# Nanobody mutations at a mixed polar and hydrophobic site on VapC

This site on the ribonuclease VapC from Microthrix poses two chemical problems at once. Its helices present aromatic and aliphatic side chains to be covered, while an adjoining loop presents charges and backbone groups that need partners if water is displaced. All structures and outcomes here are computed, so each change in binding is a prediction rather than a measurement.

Target sequence: MSKRMLVDTHALLWWFTDPDLLSEPAARAMVDADGLLISPISFWEVATLVTKGRIELDRPTATWANDVLAQEATEEAPLTPAIAVAAGELPEFPGDPVDRVLVATAQSLGVPLLTKDDRICSWATEHRRINCIW

Starting nanobody: EVQLVESGGGLVQPGGSLRLSCAASGYTVRTNANGWYRQAPGKGREFVAAIFQLGIKLYADSVKGRFTISRDNSKNTVYLQMNSLRAEDTAVYYCAAGLRSSPGRYYWGQGTQVTVSS

Modelled complex:
């Protein structure tokens, strides 16, 4: 069975900067994964961080995004109208719109979401929607 | 083994510029983390800037907009361009590397002195 998982934006950035910021289970899961799925919404978040001066890249953000997707065992998750609608319809969800999209994406693909956010993981357990890894 | 050799330090007037170089050997700068730290007299070593394997750059707030980290992969060298220098930038500057093959371990150069004074 393929071990694919969706990573949130923080985990993605920590993976390519300081993996020691990931929990031991999260780091092990990312090393062992057959596919690290990345949502287009995470690239939107990175572009926003670059625009706000919170991080800087040595290349245009679109080029950086393509280079990330070219890495071994990395693939783009889909962002479809169905996923977008599902994100908007999540009941009593505690996270922001990006978190909604990530959760809906993981749900649609039947994969766990790698995230540090206890609020999202508690919500996911309560509603039996997705598994979190951290 | 892993070696980092800094150069380019010196004495400069306030508002001036310097470019520091860090020649690396024993690993490839393109695929690993590289950074600059500095230590002023009587202070601890503080983070200045880093560039990571896919070109993510981070800067300390005190240097944003004035300093630029870069690398030349063909020369296996990391640079720190320092513009608009101030007296508080006076310090020994150290090149550092974090290798993916050696998690949790940092490699350091010998340091190069930067002095900003009238």

Numbering is sequential along each chain and follows no antibody scheme. The nanobody's CDR2 pairs its backbone with target Glu56 and Asp58 and rests side chains on target Phe16, Thr17 and Trp64, while CDR3 reaches target Trp15. Every mutation is in the binder. Each variant is built on and compared with the baseline, the best design so far.

## Leu54→Ile + Gly55→Phe

Leu54→Ile + Gly55→Phe comes out far behind in the prediction. In the baseline's CDR2, Leu54 touches target Phe16, Val68 and Gln71, and Gly55 shares a backbone hydrogen bond with target Asp58. The variant cannot be placed reliably. A β-branched residue followed by a bulky ring may distort this turn.

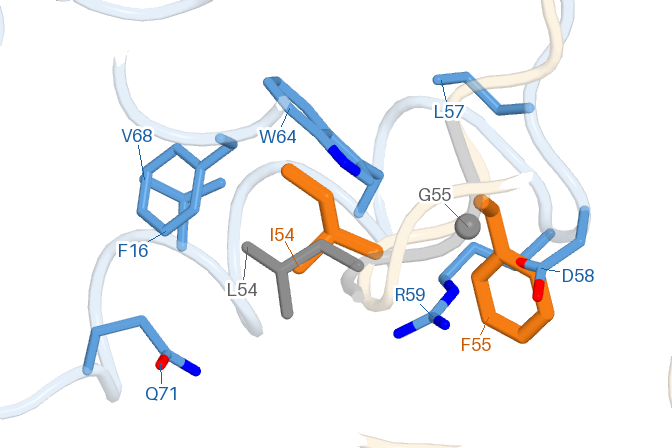
Leu54→Ile + Gly55→Phe is laid onto the earlier pose near target Phe16, Asp58 and Trp64, with old side chains gray, new ones orange and target residues blue. Only one of the repeated predictions is pictured each time, with dashes for its possible hydrogen bonds; the text goes by what most predictions agree on, which may be fewer bonds.

## Leu54→Tyr + Ile56→Val

The prediction puts Leu54→Tyr + Ile56→Val far behind. Binder Ile56 normally lies against target Thr17, Leu57 and Trp64. Valine offers less surface there, and tyrosine may fit leucine's space poorly, but no dependable pose supports either explanation.

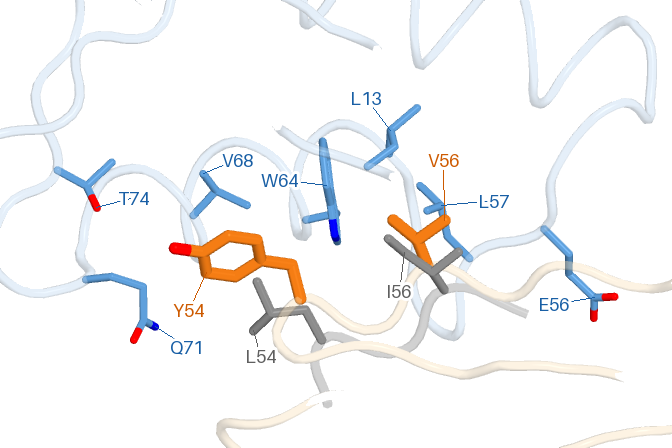
Leu54→Tyr + Ile56→Val is shown with target Leu57, Trp64, Val68 and Gln71.

## Phe52→Tyr + Gly98→Val

Phe52→Tyr + Gly98→Val comes out ahead in the prediction and becomes the baseline. Tyrosine keeps the CDR2 ring against target Thr17 while adding a hydroxyl, and binder Leu58 gains contact with target Ile55. CDR3 position 98 has no lasting target contact before or after. Valine might stiffen that loop, but neither mutation can be credited alone.

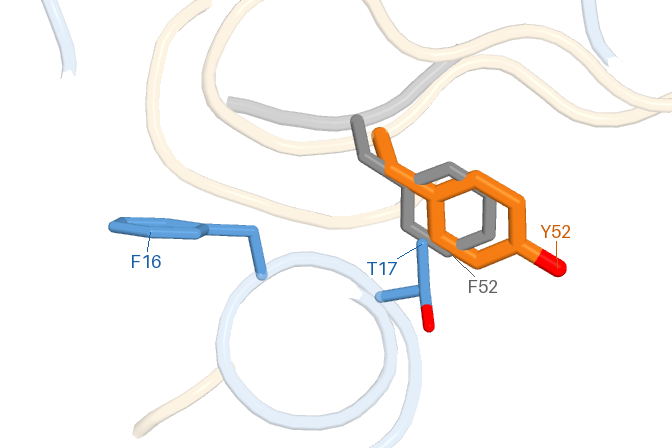
Phe52→Tyr appears beside target Phe16 and Thr17.

## Tyr59→His + Arg100→Leu

With Tyr59→His + Arg100→Leu, predicted binding falls far behind. In the baseline, Tyr59 leans on target Glu56, and Arg100 in CDR3 hydrogen-bonds to the backbone of target Trp15. Leucine's side chain cannot donate that bond, a plausible cost, although the variant's placement is uncertain.

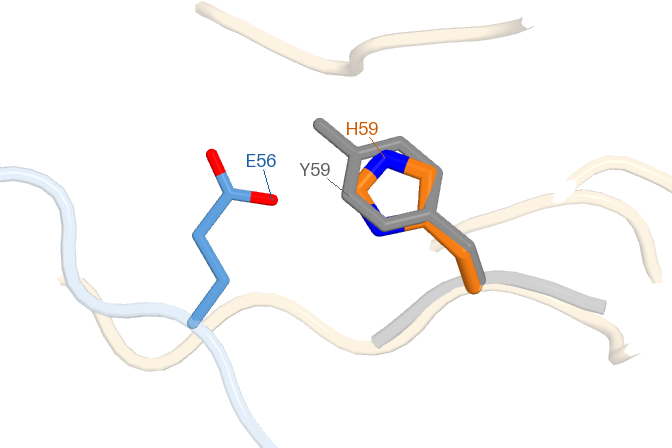
Tyr59→His is drawn next to target Glu56.

## Tyr52→Asn + Leu58→Lys

Tyr52→Asn + Leu58→Lys lands far behind in the prediction. Asn52 still touches target Thr17 and adds a hydrogen bond to the target's Trp15 backbone. Lys58 trades packing against target Ile55 for a salt bridge to target Asp18.

The pose shifts, bringing new contacts with target Leu12 and Leu13 and setting binder Ala33 against target Phe16. Binder Leu54 loses target Phe16 and Gln71, along with its backbone bond to target Arg59. The new polar bonds apparently do not repay the disturbed CDR2 fit.

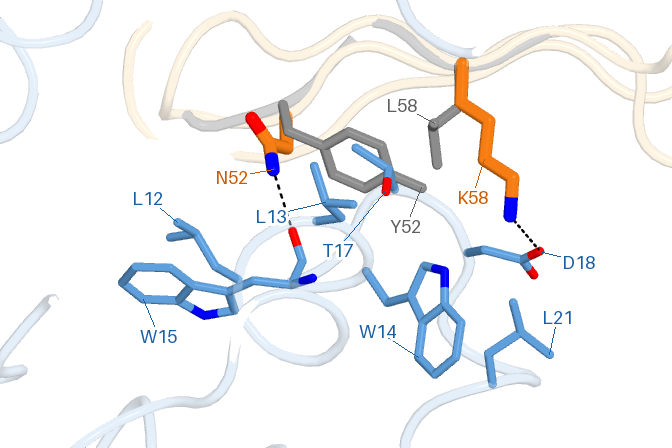
Tyr52→Asn + Leu58→Lys is shown near target Trp15, Thr17 and Asp18, with the old binder laid onto the new pose.

## Tyr52→Asn + Lys57→Asn

Tyr52→Asn + Lys57→Asn trails far behind in the prediction, without a trustworthy pose. Baseline Lys57 pairs backbones with target Glu56, forms a salt bridge to it, and lies along both it and target Asp58. Asparagine lacks that reach and charge, and losing the binder's ring at 52 may also matter.

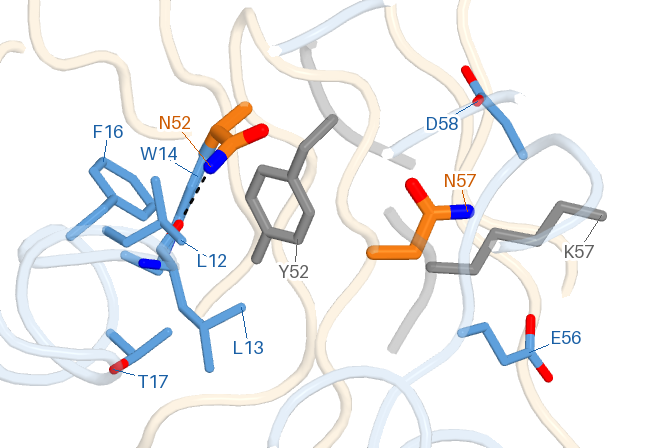
Tyr52→Asn + Lys57→Asn appears with target Thr17, Glu56 and Asp58.

## Gln53→Ala + Arg100→Lys

The prediction places Gln53→Ala + Arg100→Lys behind the baseline. Alanine gives up glutamine's contact with target Phe16, and lysine does not keep arginine's bond to target Trp15. Binder Leu58 also leaves target Ile55. Positive charge alone seems insufficient to hold the backbone bond, perhaps because it needs the guanidinium group's geometry.

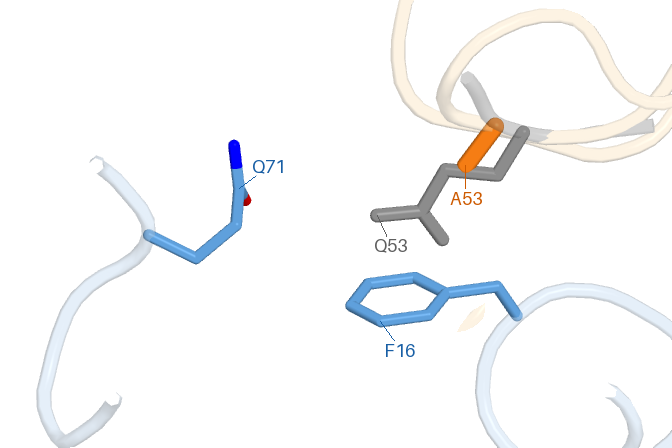
Gln53→Ala is shown beside target Phe16 and Gln71.

## Tyr52→Asn + Ile56→Phe

Tyr52→Asn + Ile56→Phe comes out far behind in predicted binding. Both original residues cover target Thr17, and Ile56 also meets target Leu57 and Trp64, where a rigid ring may be crowded. The new contacts cannot be read with confidence. Every Asn52 variant fares badly, though always with a second mutation.

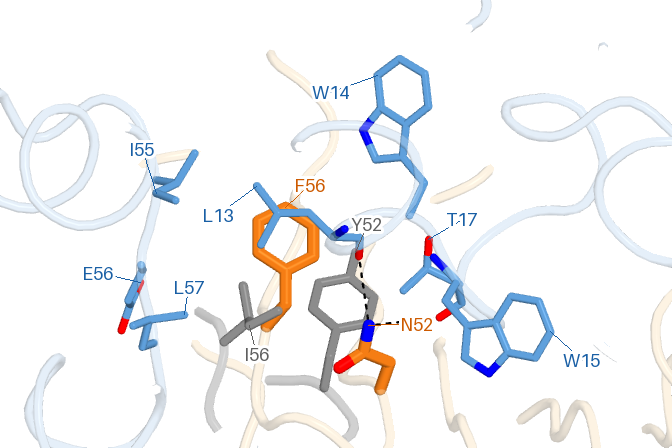
Tyr52→Asn + Ile56→Phe is drawn among target Leu13, Thr17 and Leu57.

## Gly55→Tyr + Pro103→Tyr

For Gly55→Tyr + Pro103→Tyr, the computed result is far behind, and the pose is unresolved. Pro103 in CDR3 only grazes target Asp20, whereas Gly55 bonds to the target's Asp58 backbone. As with Phe55, the turn may need a conformation that glycine adopts more easily.

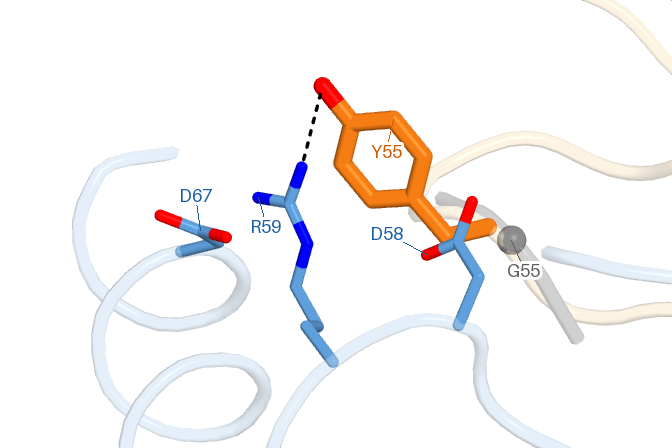
Gly55→Tyr appears near target Asp58, Arg59 and Asp67.

## Tyr52→Lys + Leu58→Glu

Tyr52→Lys + Leu58→Glu drops far behind in the prediction. Charges replace the side chains that cover target Thr17 and Ile55, and no convincing complex emerges. Stripping water from charged groups at these uncharged contacts is a possible cost.

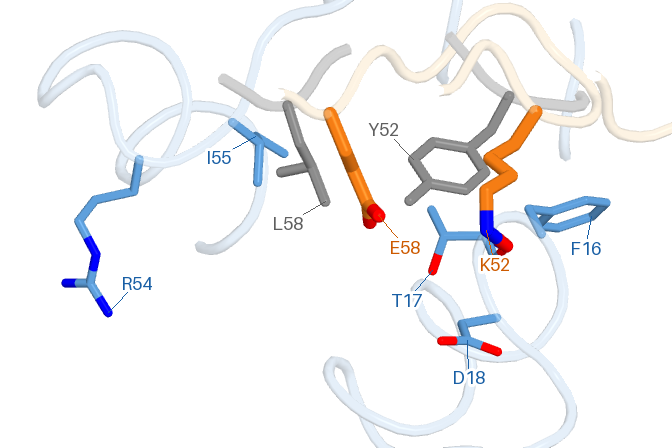
Tyr52→Lys + Leu58→Glu is shown with target Thr17, Asp18, Arg54 and Ile55.

## Tyr52→Phe + Arg100→Ile

The prediction leaves Tyr52→Phe + Arg100→Ile far behind. Phenylalanine still meets target Thr17, but isoleucine loses the bond to target Trp15, and binder Leu58 parts from target Ile55. Arginine's removal is a likely contributor, though undoing the tyrosine may add to it.

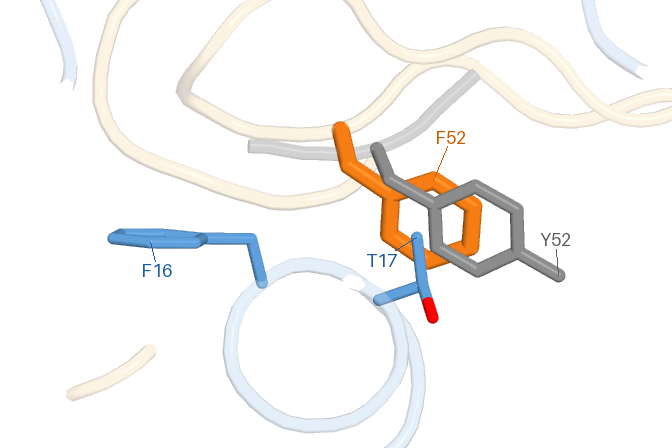
Tyr52→Phe is drawn beside target Phe16 and Thr17.

## Leu54→Glu + Gly104→Arg

Leu54→Glu + Gly104→Arg comes out behind in the prediction. Glu54 keeps most of leucine's contacts and hydrogen-bonds to target Gln71, but loses target Val68. In CDR3, Arg104 replaces glycine's backbone bond to target Asp20 with packing and a salt bridge. Binder Arg100 gains packing against target Trp15, while binder Lys57 loses its salt bridge. Placing a carboxylate in a largely hydrophobic patch may outweigh the gains.

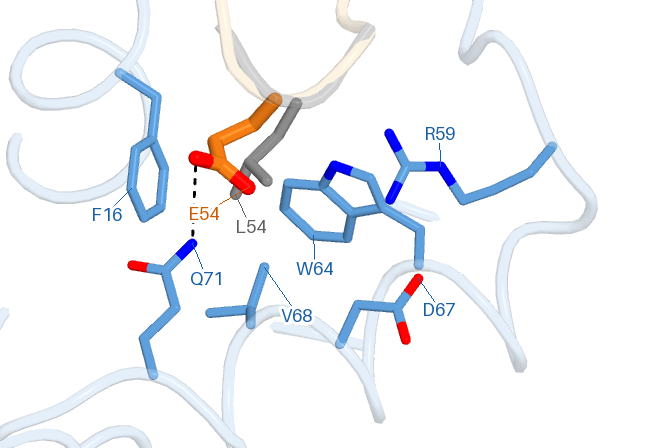
Leu54→Glu appears among target Phe16, Trp64, Val68 and Gln71.

## Leu54→Met + Tyr59→Phe

Leu54→Met + Tyr59→Phe moves ahead in the prediction, and both mutations join the baseline. Met54 retains target Phe16 and Val68 and adds packing against target Trp64 and Asp67. Phe59 touches target Glu56 as tyrosine does.

Position 54 gives up target Gln71 and the backbone bond to target Arg59, and binder Lys57 loses its salt bridge. Flexible, nonpolar methionine may follow the helix surface closely enough to compensate, although its effect is not isolated.

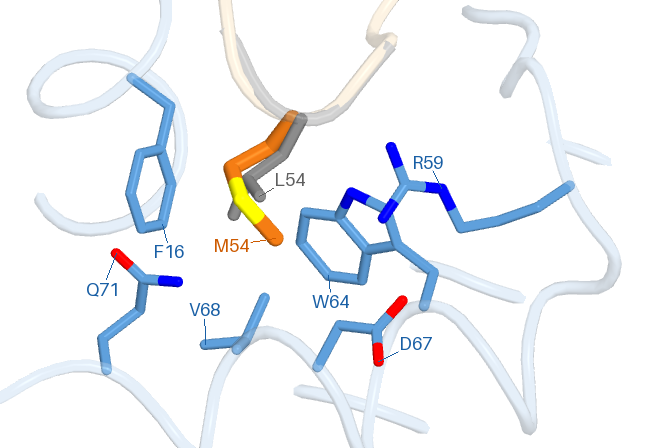
Leu54→Met is shown with target Phe16, Trp64, Asp67 and Val68.

## Arg100→Ile + Pro103→Glu

With Arg100→Ile + Pro103→Glu, the design falls far behind in the prediction. Neither new residue holds a target contact, so the bond to target Trp15 disappears. Binder Met54 also loses its packing against target Trp64. Glutamate may additionally be repelled by target Asp20, which proline only brushes.

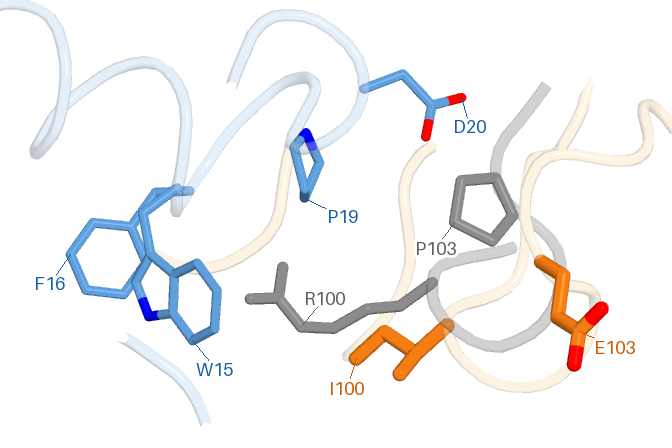
Arg100→Ile + Pro103→Glu is drawn near target Trp15, Pro19 and Asp20.

## Gln53→Met + Phe59→Leu

Gln53→Met + Phe59→Leu comes out ahead in the prediction and is carried forward. Both positions keep their partners, target Phe16 and Glu56 respectively, and binder Ile56 now also reaches target Phe16. Methionine plausibly suits that aromatic ring better than a polar amide does, but leucine may share the credit.

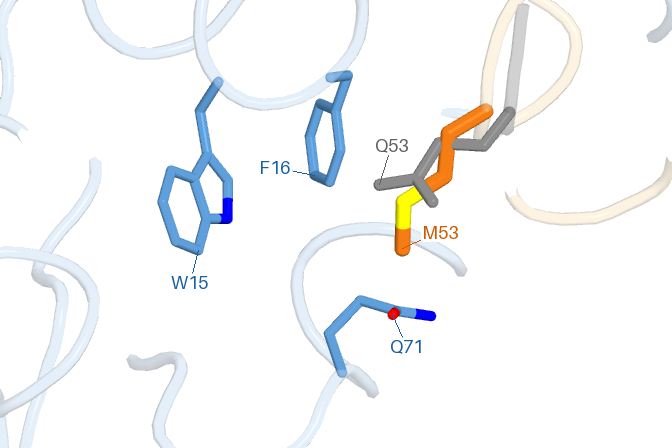
Gln53→Met appears beside target Trp15, Phe16 and Gln71.

## Phe52→Tyr + Gln53→Met + Leu54→Met + Tyr59→Leu + Gly98→Val

These accumulated mutations give the best design overall, far ahead of the start in predicted binding and with a confidently modelled interface.

Final sequence: EVQLVESGGGLVQPGGSLRLSCAASGYTVRTNANGWYRQAPGKGREFVAAIYMMGIKLLADSVKGRFTISRDNSKNTVYLQMNSLRAEDTAVYYCAAVLRSSPGRYYWGQGTQVTVSS

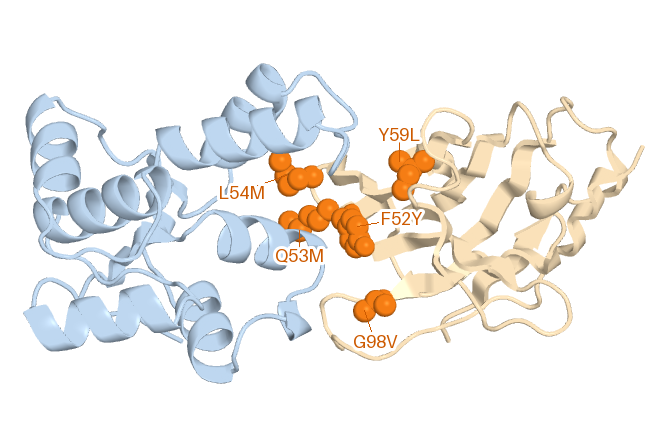
The whole final complex shows the target in pale blue and the binder in pale orange, with side chains that differ from the start as orange spheres.

## What this target wants

The predictions favor a CDR2 that pairs its backbone with the target loop through binder Gly55 and Lys57, while nonpolar Met53, Met54 and Ile56 cover the patch around target Phe16 and Trp64. They also favor an aromatic residue at binder 52 over target Thr17, and leucine at 58 against target Ile55. Binder position 59 keeps its contact as tyrosine, phenylalanine or leucine. In CDR3, arginine is the only residue tried at 100 that bonds to the target's Trp15 backbone.

The computed results argue against rings at binder 55, charges at 52, 54 or 58, and replacing Arg100. Because mutations come in pairs, these preferences remain inferences. Both variants that add a salt bridge fall behind, and one that loses a bridge moves ahead, so the predictions appear to favor close packing and backbone pairing over added charge pairs.